Shaping a nanobody against ribosomal protein uL23

A phenylalanine near the amino terminus of uL23, a protein of the bacterial large ribosomal subunit, offered its ring to a nanobody at a site where nonpolar side chains lay among charged ones. Every structure and outcome described here was computed, and none was measured.

Target sequence: MNKFDVIIKPLVTEKSMAEMENNKYTFQVAKNATKPEIKSAVEEIFNVKVEKVTTMNVRGKKKRQGATFGFTPSWKKAIVKLKEGSNTIEFFDSIQ

Starting nanobody: EVQLVESGGGLVQPGGSLRLSCAASGFTFSKYHMSWVRQAPGKGLEWVAVISLAGKVTDYVDSVKGRFTISRDNAKKSLYLQMNSLRAEDTAVYYCARLLWPSPALGGLDIDVRGQGTLVTVSS

A model of the two together, with the target as the first chain:
Amino acid sequence: MNKFDVIIKPLVTEKSMAEMENNKYTFQVAKNATKPEIKSAVEEIFNVKVEKVTTMNVRGKKKRQGATFGFTPSWKKAIVKLKEGSNTIEFFDSIQ
Amino acid sequence: EVQLVESGGGLVQPGGSLRLSCAASGFTFSKYHMSWVRQAPGKGLEWVAVISLAGKVTDYVDSVKGRFTISRDNAKKSLYLQMNSLRAEDTAVYYCARLLWPSPALGGLDIDVRGQGTLVTVSS
Repeated sequence: MNKFDVIIKPLVTEKSMAEMENNKYTFQVAKNATKPEIKSAVEEIFNVKVEKVTTMNVRGKKKRQGATFGFTPSWKKAIVKLKEGSNTIEFFDSIQ
Repeated sequence: EVQLVESGGGLVQPGGSLRLSCAASGFTFSKYHMSWVRQAPGKGLEWVAVISLAGKVTDYVDSVKGRFTISRDNAKKSLYLQMNSLRAEDTAVYYCARLLWPSPALGGLDIDVRGQGTLVTVSS
């Protein structure tokens, strides 16, 4: 898997923005990505130093489909803690 | 003012090579992911290649893999595309692009700034 395919998009919520004070940054990642793959991709794509990766599966959201309900696809979330003294990720600096 | 200026386009025979250059100014070049994108006559914009901040990670659209090489020189604030084994279907206007987010996984890239483009024509 190409490293650009591992990191899909940033997740910006009230909770994830609060976690940035602890050097933690939150992403949607490829469903089948492992913690070592996520660490490597983040470090090399963004030129940062990663201390820890935490992952979790997120259930899709309920939505209406005609007379019934369906769910959006489940997805994988990753919380990445950067080492003290690491460079920052410019995208997240721009939204604060 | 943020500017991206492409150069190096021209007319080339099939099987030939060209090297495109892009000069960046008005921003901290090394802090942004960069891409080459192209637009063939009568078609939409297609991403061609993407490169990470330090140049360590690259990716390419399948049609150019093994033939094109993206690179950057952060000291010179420059982006490059080496194009080898050119084919008629590579004929397009090529644009240097600064990205908001570097992942092509959603069928496209989040382009922040794009230059005016440089024309590449591959013809006998």

That phenylalanine, target Phe4, met binder Val50 and Val57 from CDR2 and Pro102 from CDR3. Binder His33, in CDR1, lay against target Ile45 and Phe46.

Round 1 made S52M in CDR2, where the serine rested against target Ile45. The variant's predicted effect, relative to the starting design, was to reduce binding greatly. No reliable bound arrangement emerged, which suggested that the position had little room for a longer side chain.

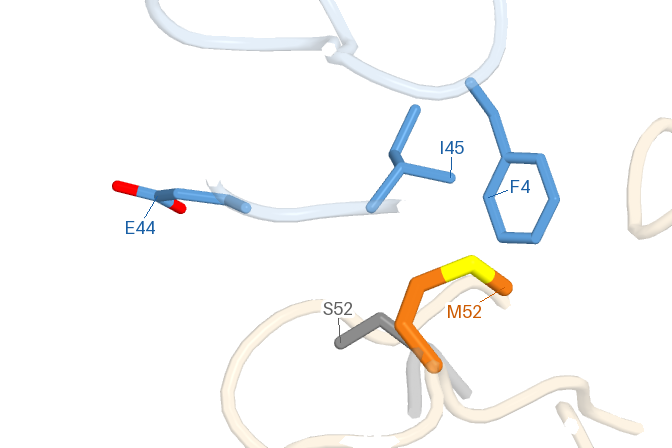
Binder mutation S52M, with the old side chain in gray, the new one in orange, and target Phe4, Glu44 and Ile45 in blue. Here and below, any dashes link polar atoms that lie close in one sampled model; only those that persist from model to model count as bonds in the text.

Round 2 paired W101Y and S103E in CDR3. The tryptophan touched target Lys9, Pro10, Phe27, Phe46 and Phe91 and hydrogen-bonded to the Ile8 backbone, while the serine bonded to the backbone of target Phe4 and Ile7. Engineered into the starting design, the pair loosened predicted binding sharply. Those bonds disappeared, the tyrosine missed target Phe27, and the glutamate only grazed target Ile8 and Lys9. A carboxylate may have been poorly suited to this stretch of backbone, though either mutation could have been responsible.

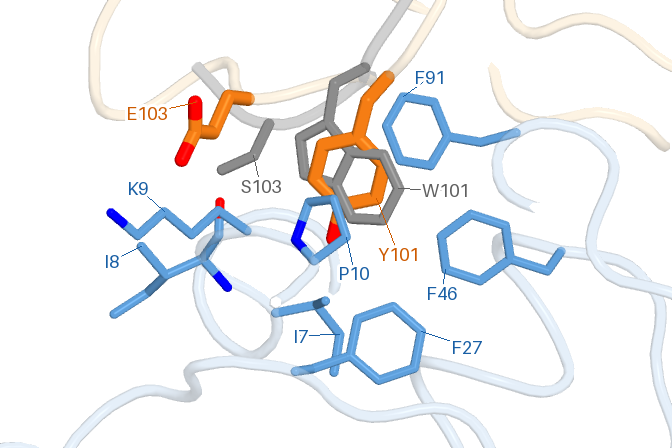
W101Y and S103E beside target Ile7, Ile8, Lys9, Pro10, Phe27, Phe46 and Phe91.

Round 3 combined T58I, at a CDR2 residue whose backbone bonded to target Asn2, with S103W, at the serine beside target Ile8. With both in the binder, engagement was expected to be impaired. Both positions kept their hydrogen bonds and the tryptophan leaned on target Phe4, but binder His33 lost its bond to target Ile45 and binder Pro102 left target Phe46. The added bulk perhaps shifted neighboring residues.

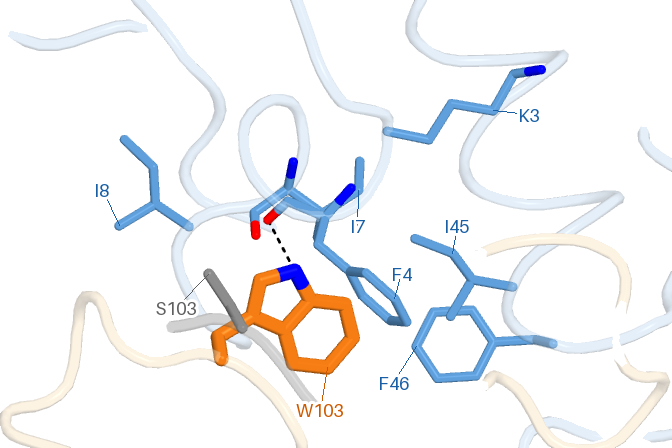
S103W among target Lys3, Phe4, Ile7, Ile8, Ile45 and Phe46.

Round 4 introduced V57W, replacing a valine nestled against target Lys3, Phe4 and Glu44. What this did to modelled binding was to reduce it drastically. The nanobody could not be placed with confidence, probably because an indole was too large for the valine's space.

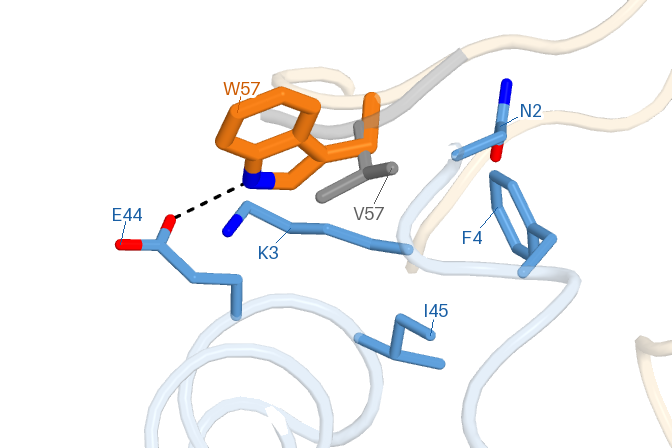
V57W with target Asn2, Lys3, Phe4, Glu44 and Ile45.

Round 5 tested H33Y, at the histidine that touched target Ile45 and Phe46 and bonded to the Ile45 backbone. Built into the starting design, it was predicted to loosen binding severely. No trustworthy complex resulted. The longer tyrosine presumably could not reproduce the histidine's fit and hydrogen bond.

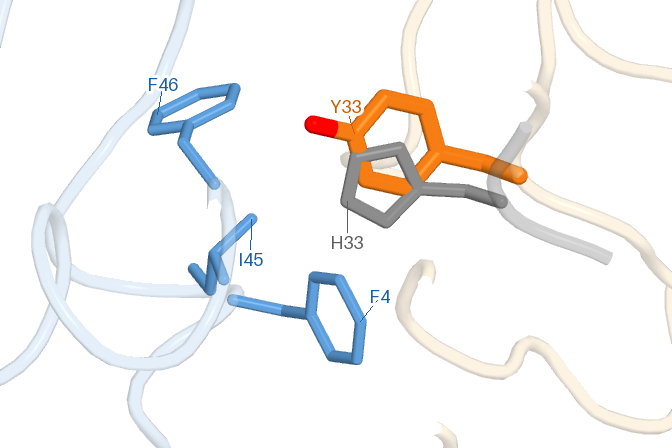
H33Y near target Phe4, Ile45 and Phe46.

Round 6 joined K31R, at a CDR1 lysine that only brushed target Glu90, to W101F, at the tryptophan among target Phe27, Phe46 and Phe91. Once the binder took on both, its predicted engagement was enhanced, and they were carried forward in the best design so far. The arginine formed salt bridges with target Glu90 and Asp93 and a hydrogen bond to Thr88. The phenylalanine kept the tryptophan's nonpolar neighbors and added target Ile7. It gave up the bond to the target Ile8 backbone, but binder Ser103 switched a bond there from target Phe4. A broad guanidinium group plausibly suited the acidic patch, and a plain ring the hydrophobic one, but their contributions were not separated.

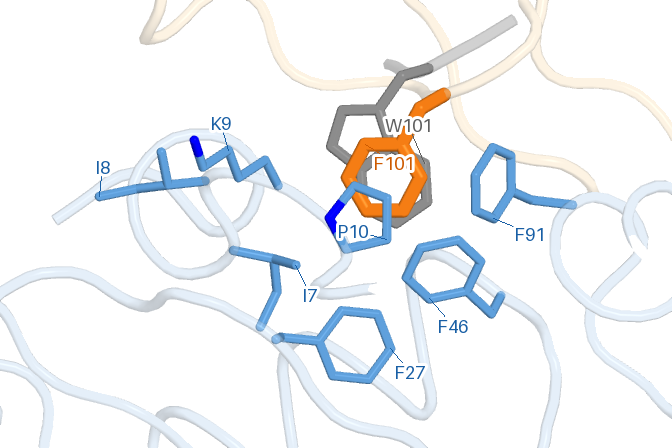
W101F with target Ile7, Ile8, Lys9, Pro10, Phe27, Phe46 and Phe91.

Round 7 made P102V, at the CDR3 proline then touching target Phe4, Ile45 and Phe46. Relative to the best design so far, the computed effect was a large reduction in binding. Valine reached only target Phe4, and binder Ser103 and Asp59 lost their bonds to target Ile7 and Asn2, respectively. The proline ring may have held the loop in a useful shape.

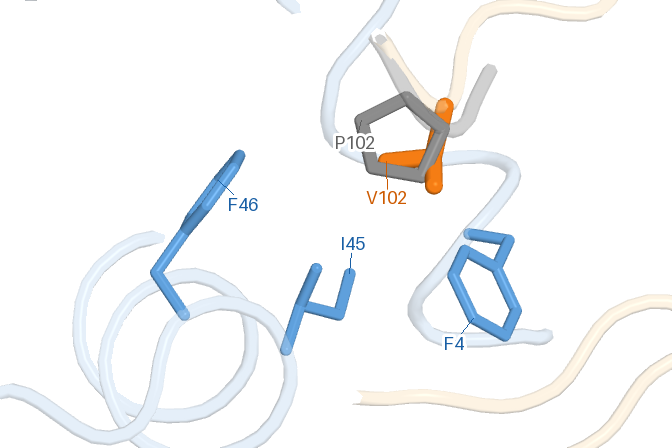
P102V beside target Phe4, Ile45 and Phe46.

Round 8 changed the same proline with P102T and added V57T, at the valine beside target Lys3, Phe4 and Glu44. Together they loosened modelled binding greatly. Binder Thr57 gained a hydrogen bond to target Glu44 but left Lys3, and binder Asp59 lost its bond to target Asn2. Binder Thr102 retained the proline's partners, so the cost may have come from lost rigidity or from hydroxyls placed against nonpolar surface.

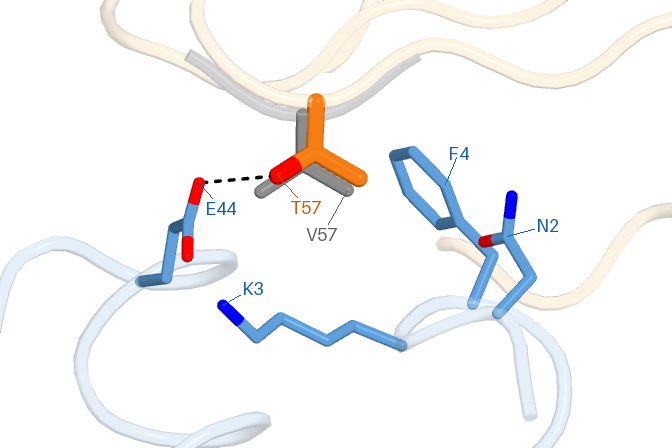
V57T with target Asn2, Lys3, Phe4 and Glu44.

Round 9 combined R31G, at the arginine engaging target Thr88, Glu90 and Asp93, with V50Y, at a CDR2 valine against target Phe4. Engagement was expected to be badly impaired, and no dependable model of the complex was obtained. Glycine could form no salt bridge and tyrosine may have crowded target Phe4, but the two effects could not be told apart.

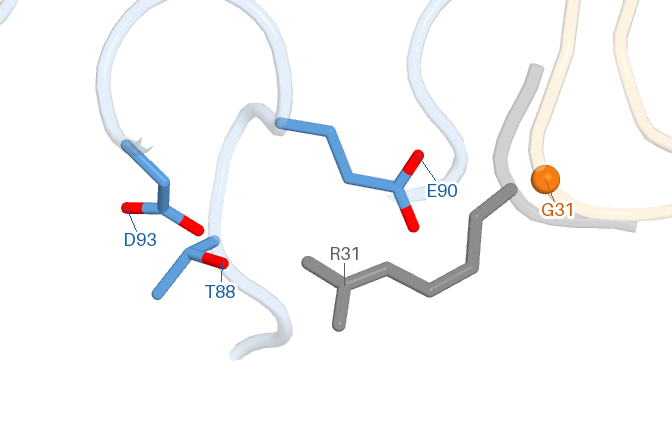
R31G near target Thr88, Glu90 and Asp93.

Round 10 brought H33F, at the histidine bonded to target Ile45, together with V57A, at the valine spanning target Lys3, Phe4 and Glu44. The variant reduced predicted binding steeply. Phenylalanine still touched target Ile45 and Phe46 but offered no hydrogen bond, and alanine reached only target Phe4. Each replacement seemed to do just part of its predecessor's job.

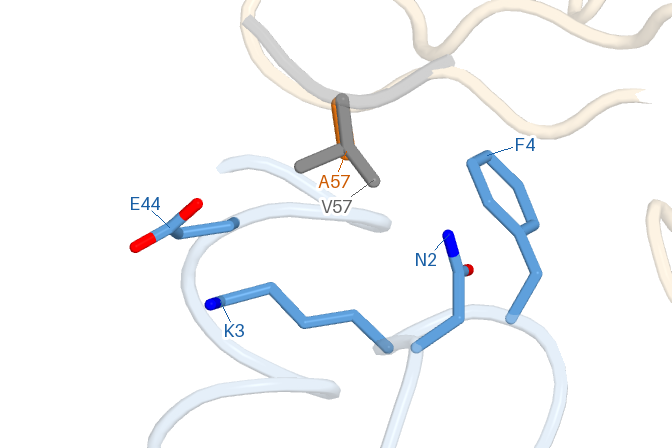
V57A beside target Asn2, Lys3, Phe4 and Glu44.

Round 11 tested R31N, at the salt-bridging arginine, with S103L, at the serine now bonded to the backbone of target Ile7 and Ile8. Engineered into the best design so far, they were computed to loosen binding greatly. Asparagine scarcely reached target Glu90, while leucine touched both target isoleucines without bonding to them. Nonpolar contact apparently did not make up for the lost polar interactions.

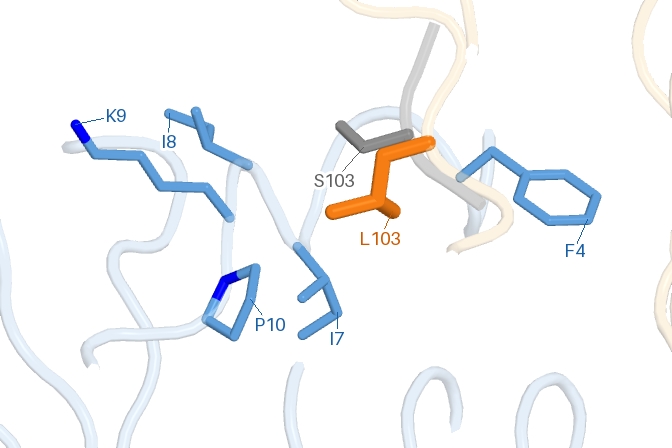
S103L among target Phe4, Ile7, Ile8, Lys9 and Pro10.

Round 12 altered that serine with S103M and added D59F, at a CDR2 aspartate that bonded to target Asn2, touched Phe4 and sat near the like-charged Asp5. With these in place, predicted engagement was heavily impaired. Phenylalanine lay against target Asn2, Phe4 and Asp5, and methionine spread across target Phe4, Ile7, Ile8, Ile45 and Phe46. The hydrogen bonds lost at both positions may have outweighed the wider contact and the relief of charge repulsion.

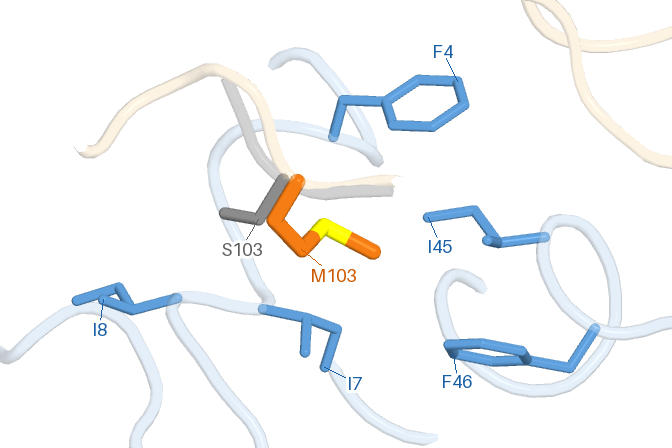
S103M with target Phe4, Ile7, Ile8, Ile45 and Phe46.

Round 13 paired Y32T, at a CDR1 tyrosine resting on target Glu90, with S52R, at the serine against target Ile45. The modelled effect was a large drop in binding, and the nanobody's placement became uncertain. Crowding at binder position 52 would have matched round 1, although the threonine could also have contributed.

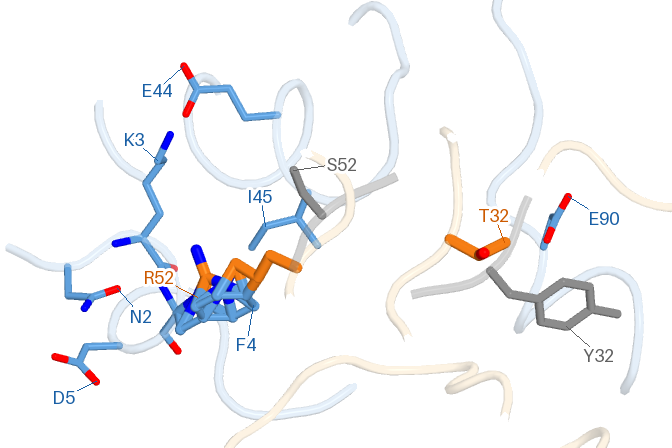
S52R and Y32T with target Asn2, Lys3, Phe4, Asp5, Glu44, Ile45 and Glu90.

Round 14 made two CDR2 mutations, I51F at an isoleucine in marginal contact with target Phe4 and D59N at the aspartate bonded to target Asn2. They were predicted to loosen binding sharply. No credible complex emerged, so there were no contacts to explain the loss.

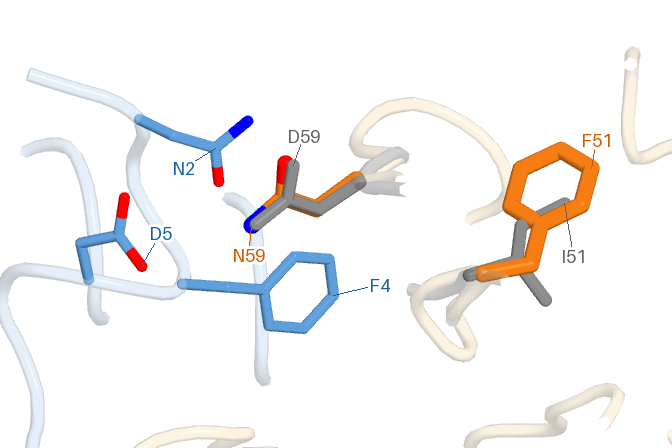
D59N and I51F near target Asn2, Phe4 and Asp5.

Round 15 introduced S52I, again at the serine beside target Ile45. Engagement was expected to be severely impaired, and the binder found no convincing position. Methionine, arginine and isoleucine differ in shape and charge but are all larger than serine, which pointed to size as the limit.

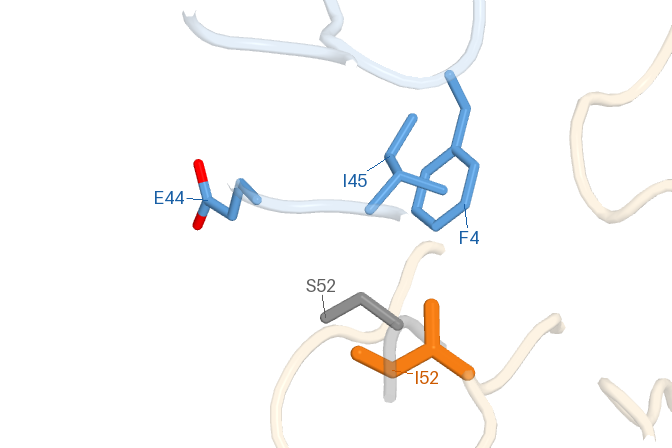
S52I beside target Phe4, Glu44 and Ile45.

Round 16 tested Y32L, at the tyrosine lying against target Glu90. Its predicted effect was to improve binding, and it joined K31R and W101F in the best design so far. Leucine kept the contact with target Glu90, and binder Leu53 newly reached target Asn47. The smaller side chain may have let the loops settle differently, although the contacts explained little of the gain.

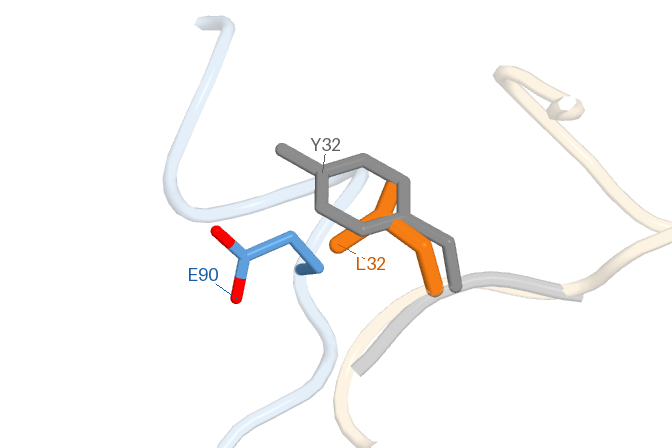
Y32L next to target Glu90.

Round 17 made L53W, at the CDR2 leucine touching target Phe46 and Asn47. Built into the best design so far, it loosened computed binding greatly. Tryptophan kept both neighbors and bonded to the target Phe46 backbone, but binder Arg31 and His33 lost their bonds to target Thr88 and Ile45, and binder Leu32 left target Glu90. The local gain apparently came at the expense of CDR1.

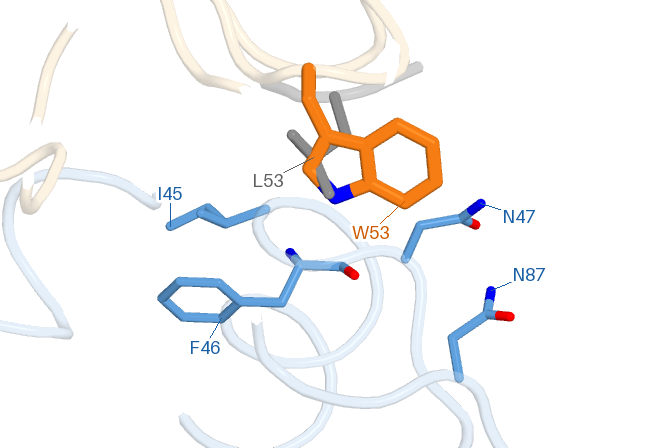
L53W among target Ile45, Phe46, Asn47 and Asn87.

Round 18 introduced P102M, at the proline against target Phe4 and Phe46. With this mutation, engagement was predicted to be impaired. Methionine additionally reached target Ile7 and Ile45, yet binder Ser103 lost its bonds to the target backbone. As with valine and threonine, a loop freed from the proline's constraint was a plausible cause.

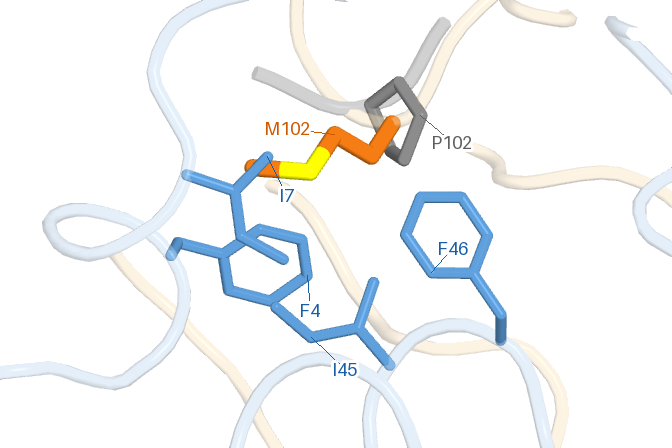
P102M with target Phe4, Ile7, Ile45 and Phe46.

Round 19 tested V50W, at the CDR2 valine touching target Phe4. The variant reduced modelled binding greatly. Tryptophan touched the same residue, so the contacts did not explain the result, though a poor fit for large rings would also have agreed with round 9.

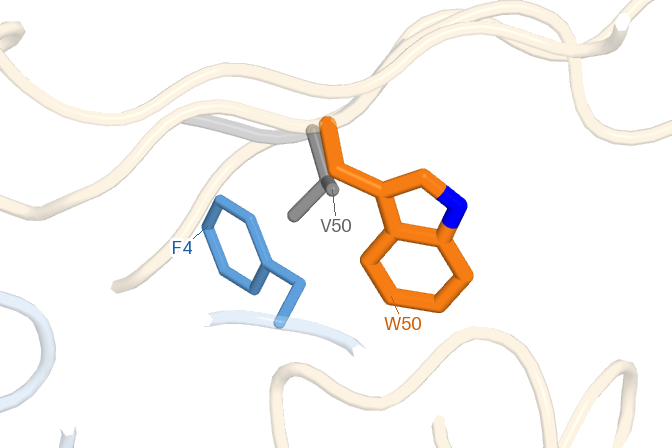
V50W beside target Phe4.

The best design overall carried K31R, Y32L and W101F. It was predicted to bind far better than the starting nanobody, and its interface was modelled with confidence.

Final nanobody: EVQLVESGGGLVQPGGSLRLSCAASGFTFSRLHMSWVRQAPGKGLEWVAVISLAGKVTDYVDSVKGRFTISRDNAKKSLYLQMNSLRAEDTAVYYCARLLFPSPALGGLDIDVRGQGTLVTVSS

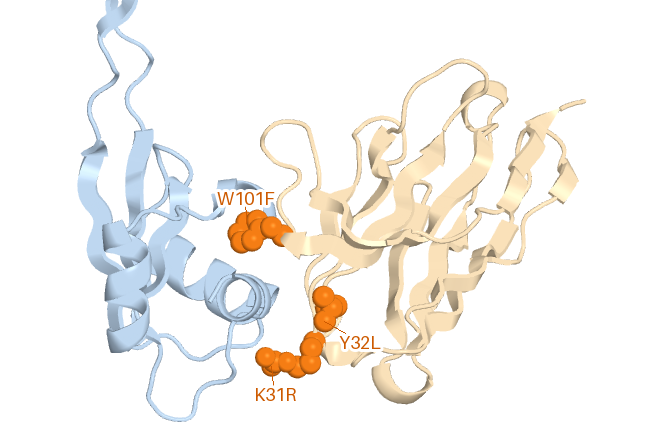
The whole final complex, with the target in pale blue, the binder in pale orange, and the side chains changed by K31R, Y32L and W101F as orange spheres.

The predictions favored a binder that covered the target's hydrophobic patches with closely fitted side chains. In CDR3 this meant phenylalanine at position 101 against target Pro10, Phe27, Phe46 and Phe91, a rigid proline at 102, and a small hydrogen-bonding serine at 103 beside the backbone of target Ile7 and Ile8. In CDR1 it meant a long, positive arginine at 31 facing target Thr88 and Glu90, leucine at 32, and histidine at 33 bonded to the target Ile45 backbone. The gain from binder Arg31 and Phe101 was seen only as a pair. In CDR2 the predictions favored keeping compact valines at 50 and 57 around target Phe4, a small serine at 52, leucine at 53 and aspartate at 59. They disfavored large aromatic rings at binder positions 50, 53 and 57, added bulk at 52, replacement of the proline, and trading hydrogen bonds to the target backbone for more nonpolar contact.